Designing a minibinder against a bacterial RNA 2',3'-cyclic phosphodiesterase

How do you grip a surface that is comfortable in water? This site on a bacterial RNA 2',3'-cyclic phosphodiesterase mixes arginines, histidines and hydroxyl groups with exposed aromatic rings. A binder must cover the rings while compensating the polar groups for the water they lose.

The target: MRAFFCIPIPDVLRDSIDAIARDLRSKTTMHASWVALENYHVTLGFLGDIDASLTVPLEALCRSLCTATAPFECVLDQVGAFPDADRARVIWVGGDAPQPFRKLSSALGAGLEELGFPRARSESHVHVTLTRIKDHPDPSLSNLIIRANPIELGRLFVDRIVLMESVLTQRGAIYSPLFTVNLRQPSA

Our starting design, a helical minibinder of 64 residues: MSRVKDIAKRKLGLTDKQADELIHWIEHKYLGGGETADQNLKDIEDDDEVADILQDIYDDYKRS

Here is the predicted structure of the unmutated complex.
């Protein structure tokens, strides 16, 4: 099965993110795959194709990390592109990665490496992908991104991690949660 | 062999391991589980153009 670890996006933020995506889509004419509203997420660790038996050690790793991590917030205040706006392959919304996100992402990467997965490089941003460009970015895209910033999406409250199964179809990806683990809860 | 992997090895001079790491990074950071690298780049017929895109991503990967 194809799987990845992610942070889910609350419905209110999904709507706000989708409004930005619709506006950008209306202003561009490029061959791109726009992410469906129900599929918005922050990827923490991509696994590729895995044997279903790996879900057991993956859940154990996830629970160990979540027990050690208090909930935190990420400010979502920018539109960006990877690798950059002039040569965009993806357009995203997000913000600077706060220290708790960097720590969690790094710890997950290290644990995944011990299980035999490639270790992801560190990321300077939290990002939610809006679209994946299939050929060339619209020539106006760089200016559209510059003019869109800064944005006011608000804060993403991170309180849980999901292992997501991804089924790729001709109509796009279908995501199904395999398990969800809550971050450390404060003592009442 | 994946077309993207073949181009990464032939035109960027990457080893088999480096090409696998690049594809994994693309599918992690850029595609977020929503497409494969081959699916994303399939409509770009010119291998040199794919190689230029892969080089940009690899330079970003090396900096991170």
């Amino acid at each position: 099965m194809r799987a990845f670890f992610c942070i889910p996006i609350p419905d209110v933020l999904r709507d706000s993110i989708d409004a930005i995506a619709r506006d950008l889509r209306s202003k561009t004419t490029m061959h791109a795959s726009w992410v469906a509203l129900e599929n918005y997420h922050v990827t923490l660790g991509f696994l590729g194709d895995i044997d279903a038996s790996l879900t057991v050690p993956l859940e154990a790793l996830c629970r160990s990390l979540c027990t050690a991590t208090a909930p935190f917030e990420c400010v979502l205040d920018q539109v960006g592109a990877f690798p950059d706006a002039d040569r965009a392959r993806v357009i995203w919304v997000g913000g600077d990665a706060p220290q708790p996100f960097r720590k969690l992402s790094s710890a997950l990467g290290a644990g995944l490496e011990e299980l035999g997965f490639p270790r992801a490089r560190s990321e300077s941003h939290v990002h939610v992908t809006l679209t994946r460009i299939k050929d060339h970015p619209d020539p106006s895209l760089s200016n559209l991104i510059i003019r869109a910033n800064p944005i006011e999406l608000g804060r993403l409250f991170v309180d849980r991690i999901v292992l997501m199964e991804s089924v790729l179809t001709q109509r796009g990806a279908i995501y199904s949660p395999l398990f969800t683990v809550n971050l450390r809860q404060p003592s009442a | 062999m994946s077309r993207v992997k073949d181009i990464a090895k032939r035109k960027l001079g990457l080893t088999d391991k480096q090409a696998d790491e690049l594809i994994h990074w693309i599918e992690h950071k850029y595609l977020g589980g929503g497409e494969t690298a081959d699916q994303n780049l399939k409509d770009i017929e010119d291998d040199d153009e794919v190689a230029d895109i892969l080089q940009d991503i690899y330079d970003d990967y090396k900096r991170s």

Every structure here is computed, and every outcome is a model's estimate of interface quality rather than a measurement. Each candidate changes one binder residue and is compared with the working design, the best so far.

1. We begin with Lys29Glu, in the binder's second helix. The lysine rests against the target's Phe82, and its backbone hydrogen-bonds to target His127. The modelled interface deteriorates, so we keep the lysine. Glutamate preserves those contacts but brings a negative charge close to target Glu123, and repulsion is the likely cost.

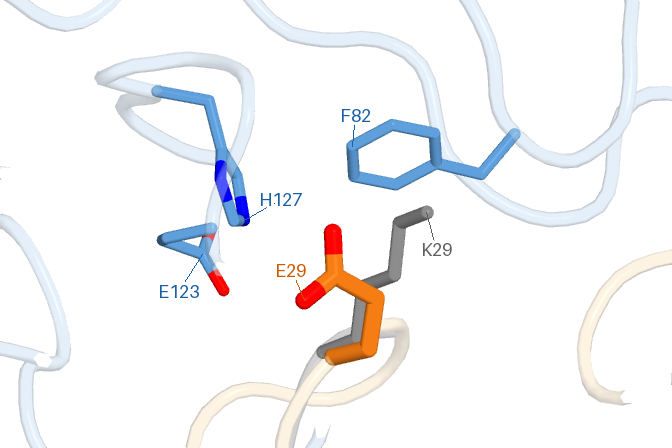
Lys29Glu beside target Phe82, Glu123 and His127, with the old side chain gray, the new one orange and target residues blue. These views use one predicted model apiece and draw its polar contacts as dashes; the text follows the consensus of the predictions, so the two can differ.

2. Asp56Gln, in the fourth helix, replaces a residue that lies against target Arg87 and forms a salt bridge with it. Predicted binding is essentially unchanged, and the aspartate stays. Glutamine turns to the target's Pro83 and hydrogen-bonds to its Asp84, while the backbone of binder Asp52 picks up Arg87. These new contacts may offset the lost charge pair.

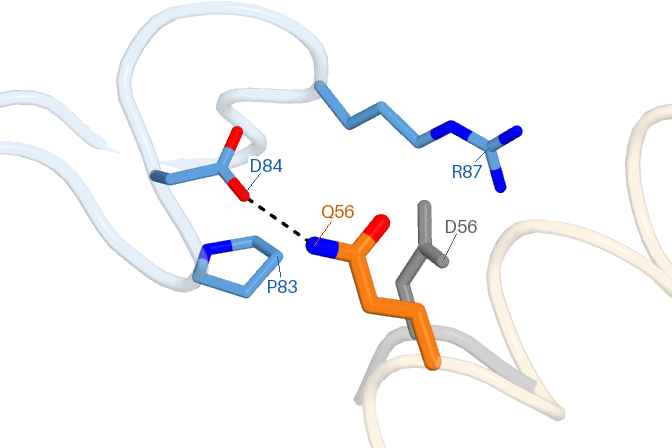
Asp56Gln with target Pro83, Asp84 and Arg87.

3. On the same helix comes Glu49Tyr, where the glutamate hydrogen-bonds to target His136. This candidate ranks higher and becomes the working design. Tyrosine still hydrogen-bonds to the histidine and now packs against it too. That added surface probably outweighs the hydrogen bonds lost elsewhere, from binder Gln39 and Asn40 to target Lys134 and Arg89.

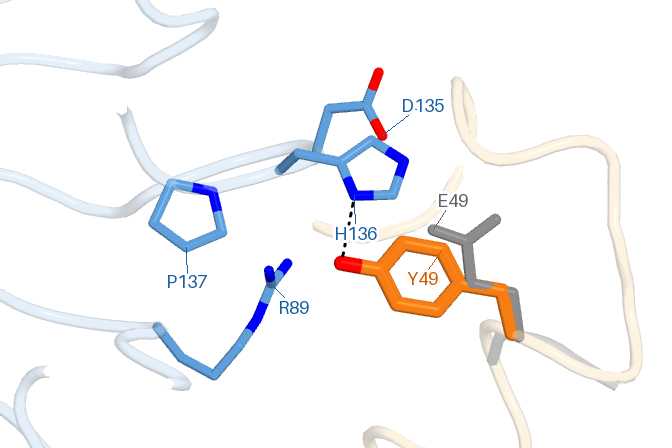
Glu49Tyr with target Arg89, Asp135, His136 and Pro137.

4. Gly33Ser takes us into the loop after the second helix, where the glycine backbone hydrogen-bonds to target Ser166. Predicted binding is reduced, and glycine remains. The serine keeps that bond, touches target Phe4 and Tyr175, and hydrogen-bonds to the latter. However, binder His24 loses its hold on target Phe46, suggesting that making room for a side chain here unsettles the neighbouring helix.

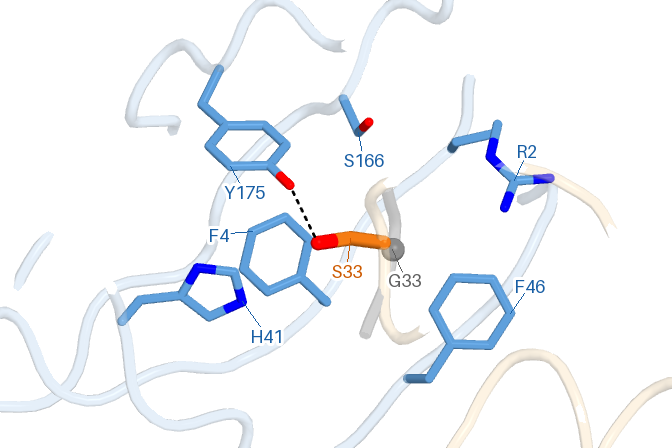
Gly33Ser with target Arg2, Phe4, His41, Phe46, Ser166 and Tyr175.

5. Gly33Pro replaces the same glycine, bonded to target Ser166, with a rigid ring. The modelled interface deteriorates sharply, and the change is dropped. Proline also reaches target Phe4 and Tyr175, and its backbone bonds to Arg2, while the Ser166 bond passes to binder Gly34. But binder His24 and His28 both lose their hydrogen bonds to the backbone of target Phe46. With either substitution, local gains seem to come at the helix's expense.

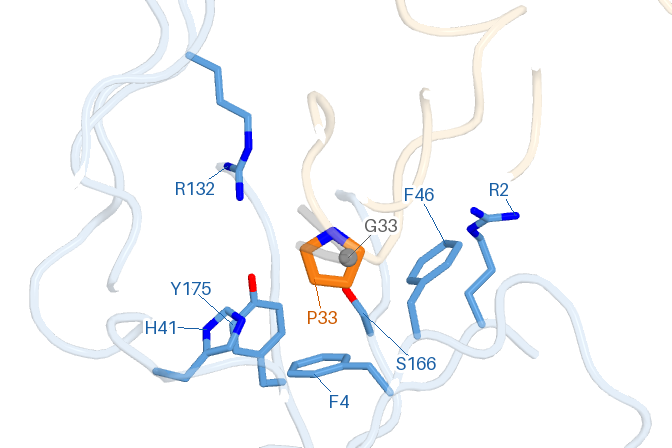
Gly33Pro with target Arg2, Phe4, His41, Phe46, Arg132, Ser166 and Tyr175.

6. One residue earlier we have Gly32Ser, at a glycine whose backbone hydrogen-bonds to target His41. The ranking holds about level, so the working design stands. Serine retains the bond and adds one to target Thr129. There appears to be room for a hydroxyl, though its new bond may only repay the cost of leaving water.

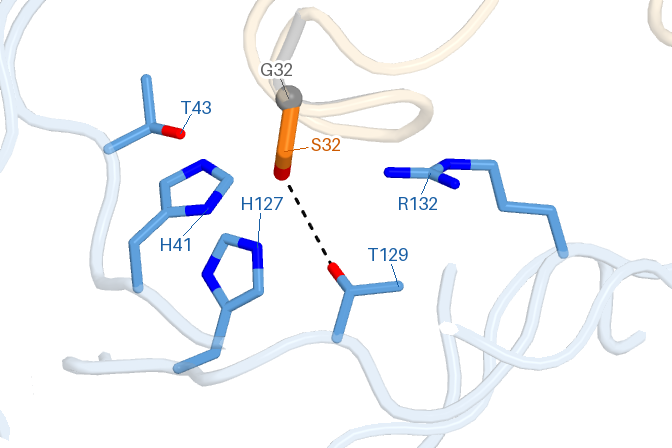
Gly32Ser with target His41, Thr43, His127, Thr129 and Arg132.

7. Gly34Leu alters a loop glycine that only brushes the target's Arg132, Leu168, Ala173 and Tyr175. The change is predicted to destabilize the complex and is set aside. Leucine settles against Ala173, but binder His24 loses its bond to target Phe46, and binder Glu27 its salt bridge to target Arg2. Bulk in this loop again seems to disturb the second helix.

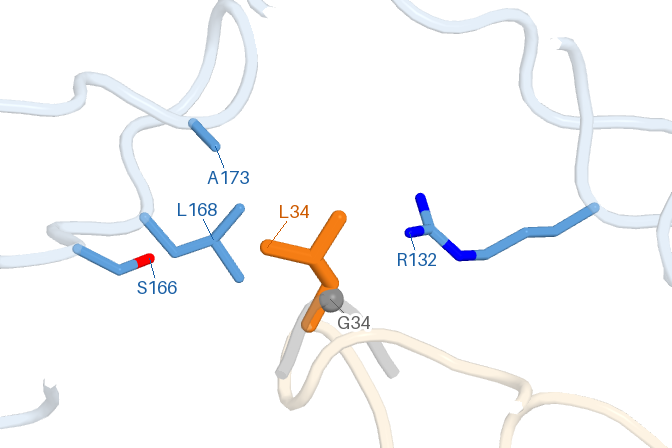
Gly34Leu with target Arg132, Ser166, Leu168 and Ala173, the old binder overlaid on the new pose.

8. In a later loop, Asp43Ser shortens a side chain that touches and hydrogen-bonds to target His31. Predicted binding stays much the same, and we retain aspartate. Serine merely grazes the target's His31, Lys134 and Asp135, so the original bond probably contributes little.

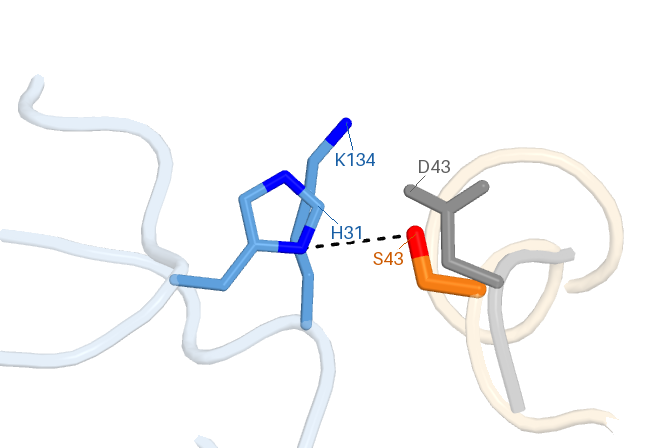
Asp43Ser with target His31 and Lys134.

9. Back on the fourth helix, Ile53Gln replaces a hydrophobic side chain lying against target Arg89. The candidate ranks far lower, and isoleucine stays. Glutamine still touches the arginine and even hydrogen-bonds to it, so the contacts alone do not explain the drop. Perhaps isoleucine offers a better nonpolar bed for the arginine, or supports the binder's own fold.

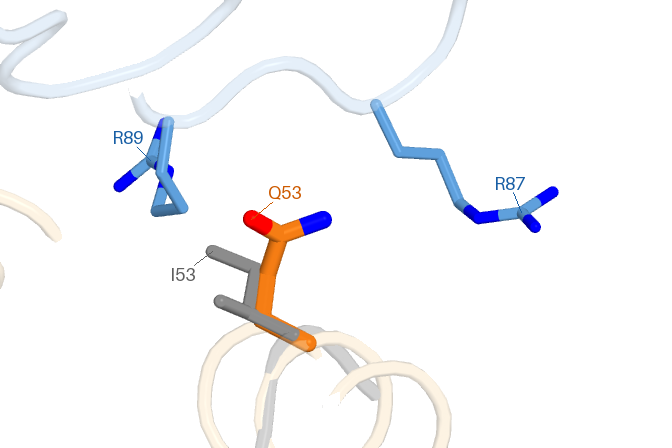
Ile53Gln with target Arg87 and Arg89.

10. Lys29Arg returns to the lysine beside target Phe82 and His127. The modelled interface is about as good as before, and lysine is kept. Arginine maintains those contacts and forms a salt bridge with target Glu123, which gives up its bond to binder His28. That bond also disappears with Lys29Glu, so charge more plausibly separates the two outcomes.

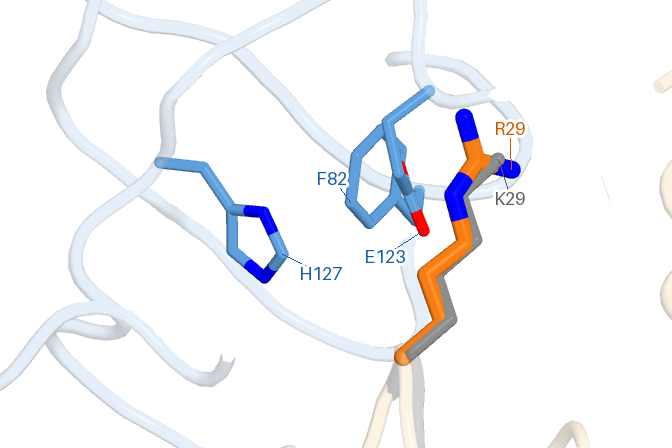
Lys29Arg with target Phe82, Glu123 and His127.

11. Glu35Ile changes a well-connected loop residue. On the target, this glutamate pairs with Lys134, hydrogen-bonds to Ser33, lies against Arg132 and bonds through its backbone to Arg2. Predicted binding is greatly reduced, so glutamate remains. Isoleucine keeps only the Arg132 contact. A hydrocarbon side chain cannot satisfy these polar partners, which likely accounts for the loss.

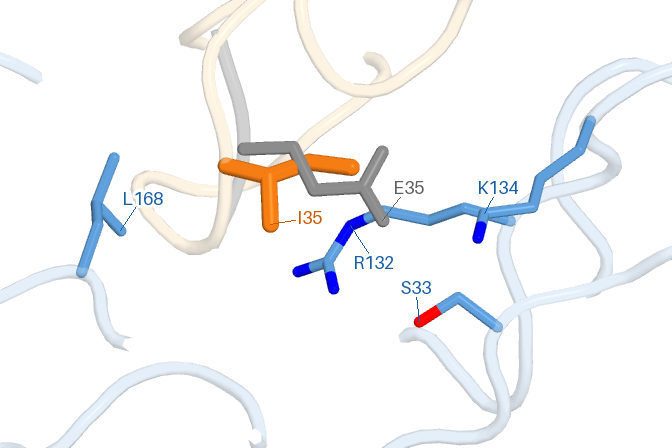
Glu35Ile with target Ser33, Arg132, Lys134 and Leu168.

12. Gly32Ala puts a methyl group on the glycine that bonds to target His41. Predicted binding hardly moves, and we continue with glycine. The backbone bond survives, as it does with serine, so this position seems to accept small side chains without profiting from them.

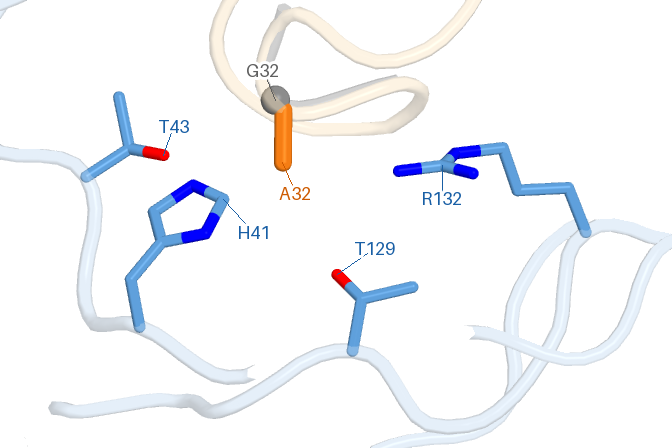
Gly32Ala with target His41, Thr43, Thr129 and Arg132.

13. Leu22Phe, in the second helix, replaces a residue with no lasting target contact. The modelled interface improves, and this becomes the working design, carrying Tyr49 along. Phenylalanine makes no consistent target contact either, but binder His24 now reaches target Leu47, and binder Asp60 meets target Pro83. The effect is presumably indirect, perhaps through the way the binder's helices pack together.

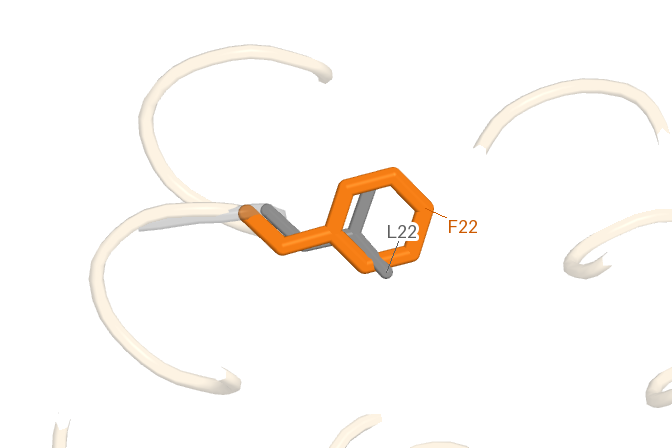
Leu22Phe, with no target residue near enough to be drawn.

14. At the binder's C-terminus, Ser64Tyr enlarges a residue that touches target Arg121 and hydrogen-bonds to it through the backbone. This candidate ranks lower and is not kept. Tyrosine still lies against the arginine, but the backbone bond is gone. The ring may pull the chain end out of bonding position.

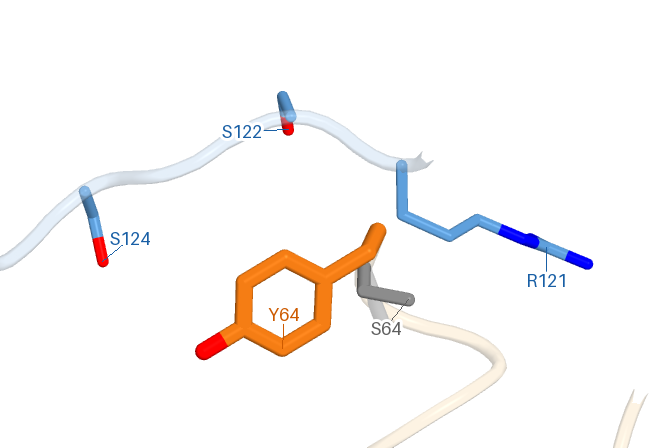
Ser64Tyr with target Arg121, Ser122 and Ser124.

15. His28Val changes a second-helix histidine that covers target Gly45 and Phe46 and hydrogen-bonds to the Phe46 backbone. It is predicted to destabilize the complex severely, and histidine stays. Valine keeps only the packing against Phe46. Binder His24 also loses its Phe46 bond and its contact with target Leu47, and binder Glu27 parts from target Arg2. The histidine probably anchors this whole stretch, which short, nonpolar valine cannot do.

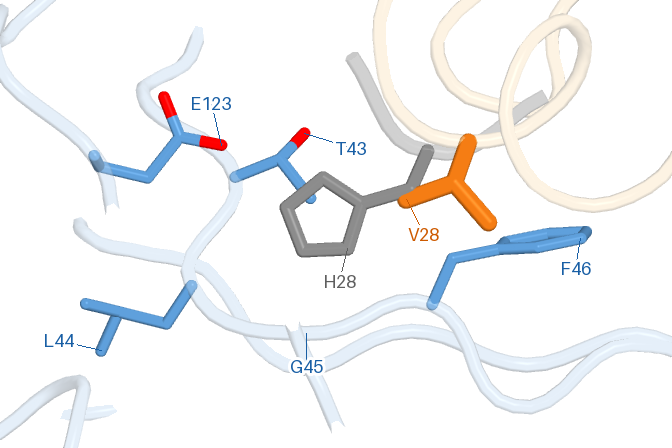
His28Val with target Thr43, Leu44, Gly45, Phe46 and Glu123.

The best design overall is Leu22Phe + Glu49Tyr, which ranks far higher than the start and has a confidently predicted interface.

Its sequence: MSRVKDIAKRKLGLTDKQADEFIHWIEHKYLGGGETADQNLKDIEDDDYVADILQDIYDDYKRS

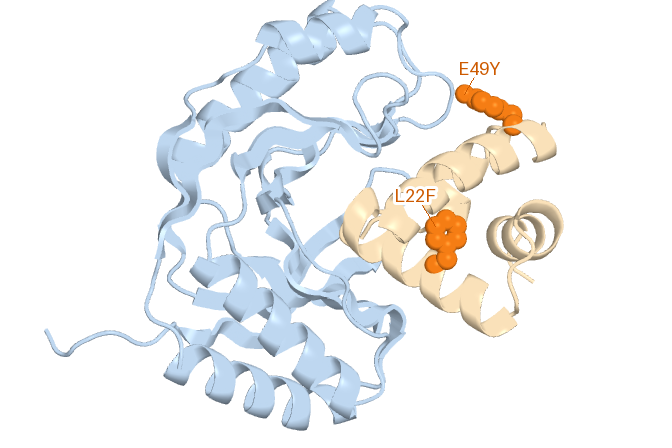
The final complex, target pale blue and binder pale orange, with side chains that differ from the start as orange spheres.

So what does this target want? The predictions favor a second helix seated against the target's Phe46 strand, with binder His28 supplying both packing and a hydrogen bond to the strand's backbone. Binder His24 and Glu27 appear to support it, though neither is varied here. In the following loop, they favor glycine at binder positions 33 and 34, glycine or another small residue at 32, and glutamate at 35 facing target Lys134 and Ser33.

Elsewhere on the binder, they favor hydrophobic isoleucine at 53 against target Arg89, tyrosine at 49 against target His136, and phenylalanine at 22, away from the interface. Position 29 suits lysine or arginine, and 64 suits serine over tyrosine. Positions 43 and 56 tolerate the neutral polar replacements tried.

The things to avoid, by these predictions, are negative charge near target Glu123, nonpolar replacements for binder His28 or Glu35, a polar one for Ile53, and new loop contacts that cost the helix its grip on target Phe46.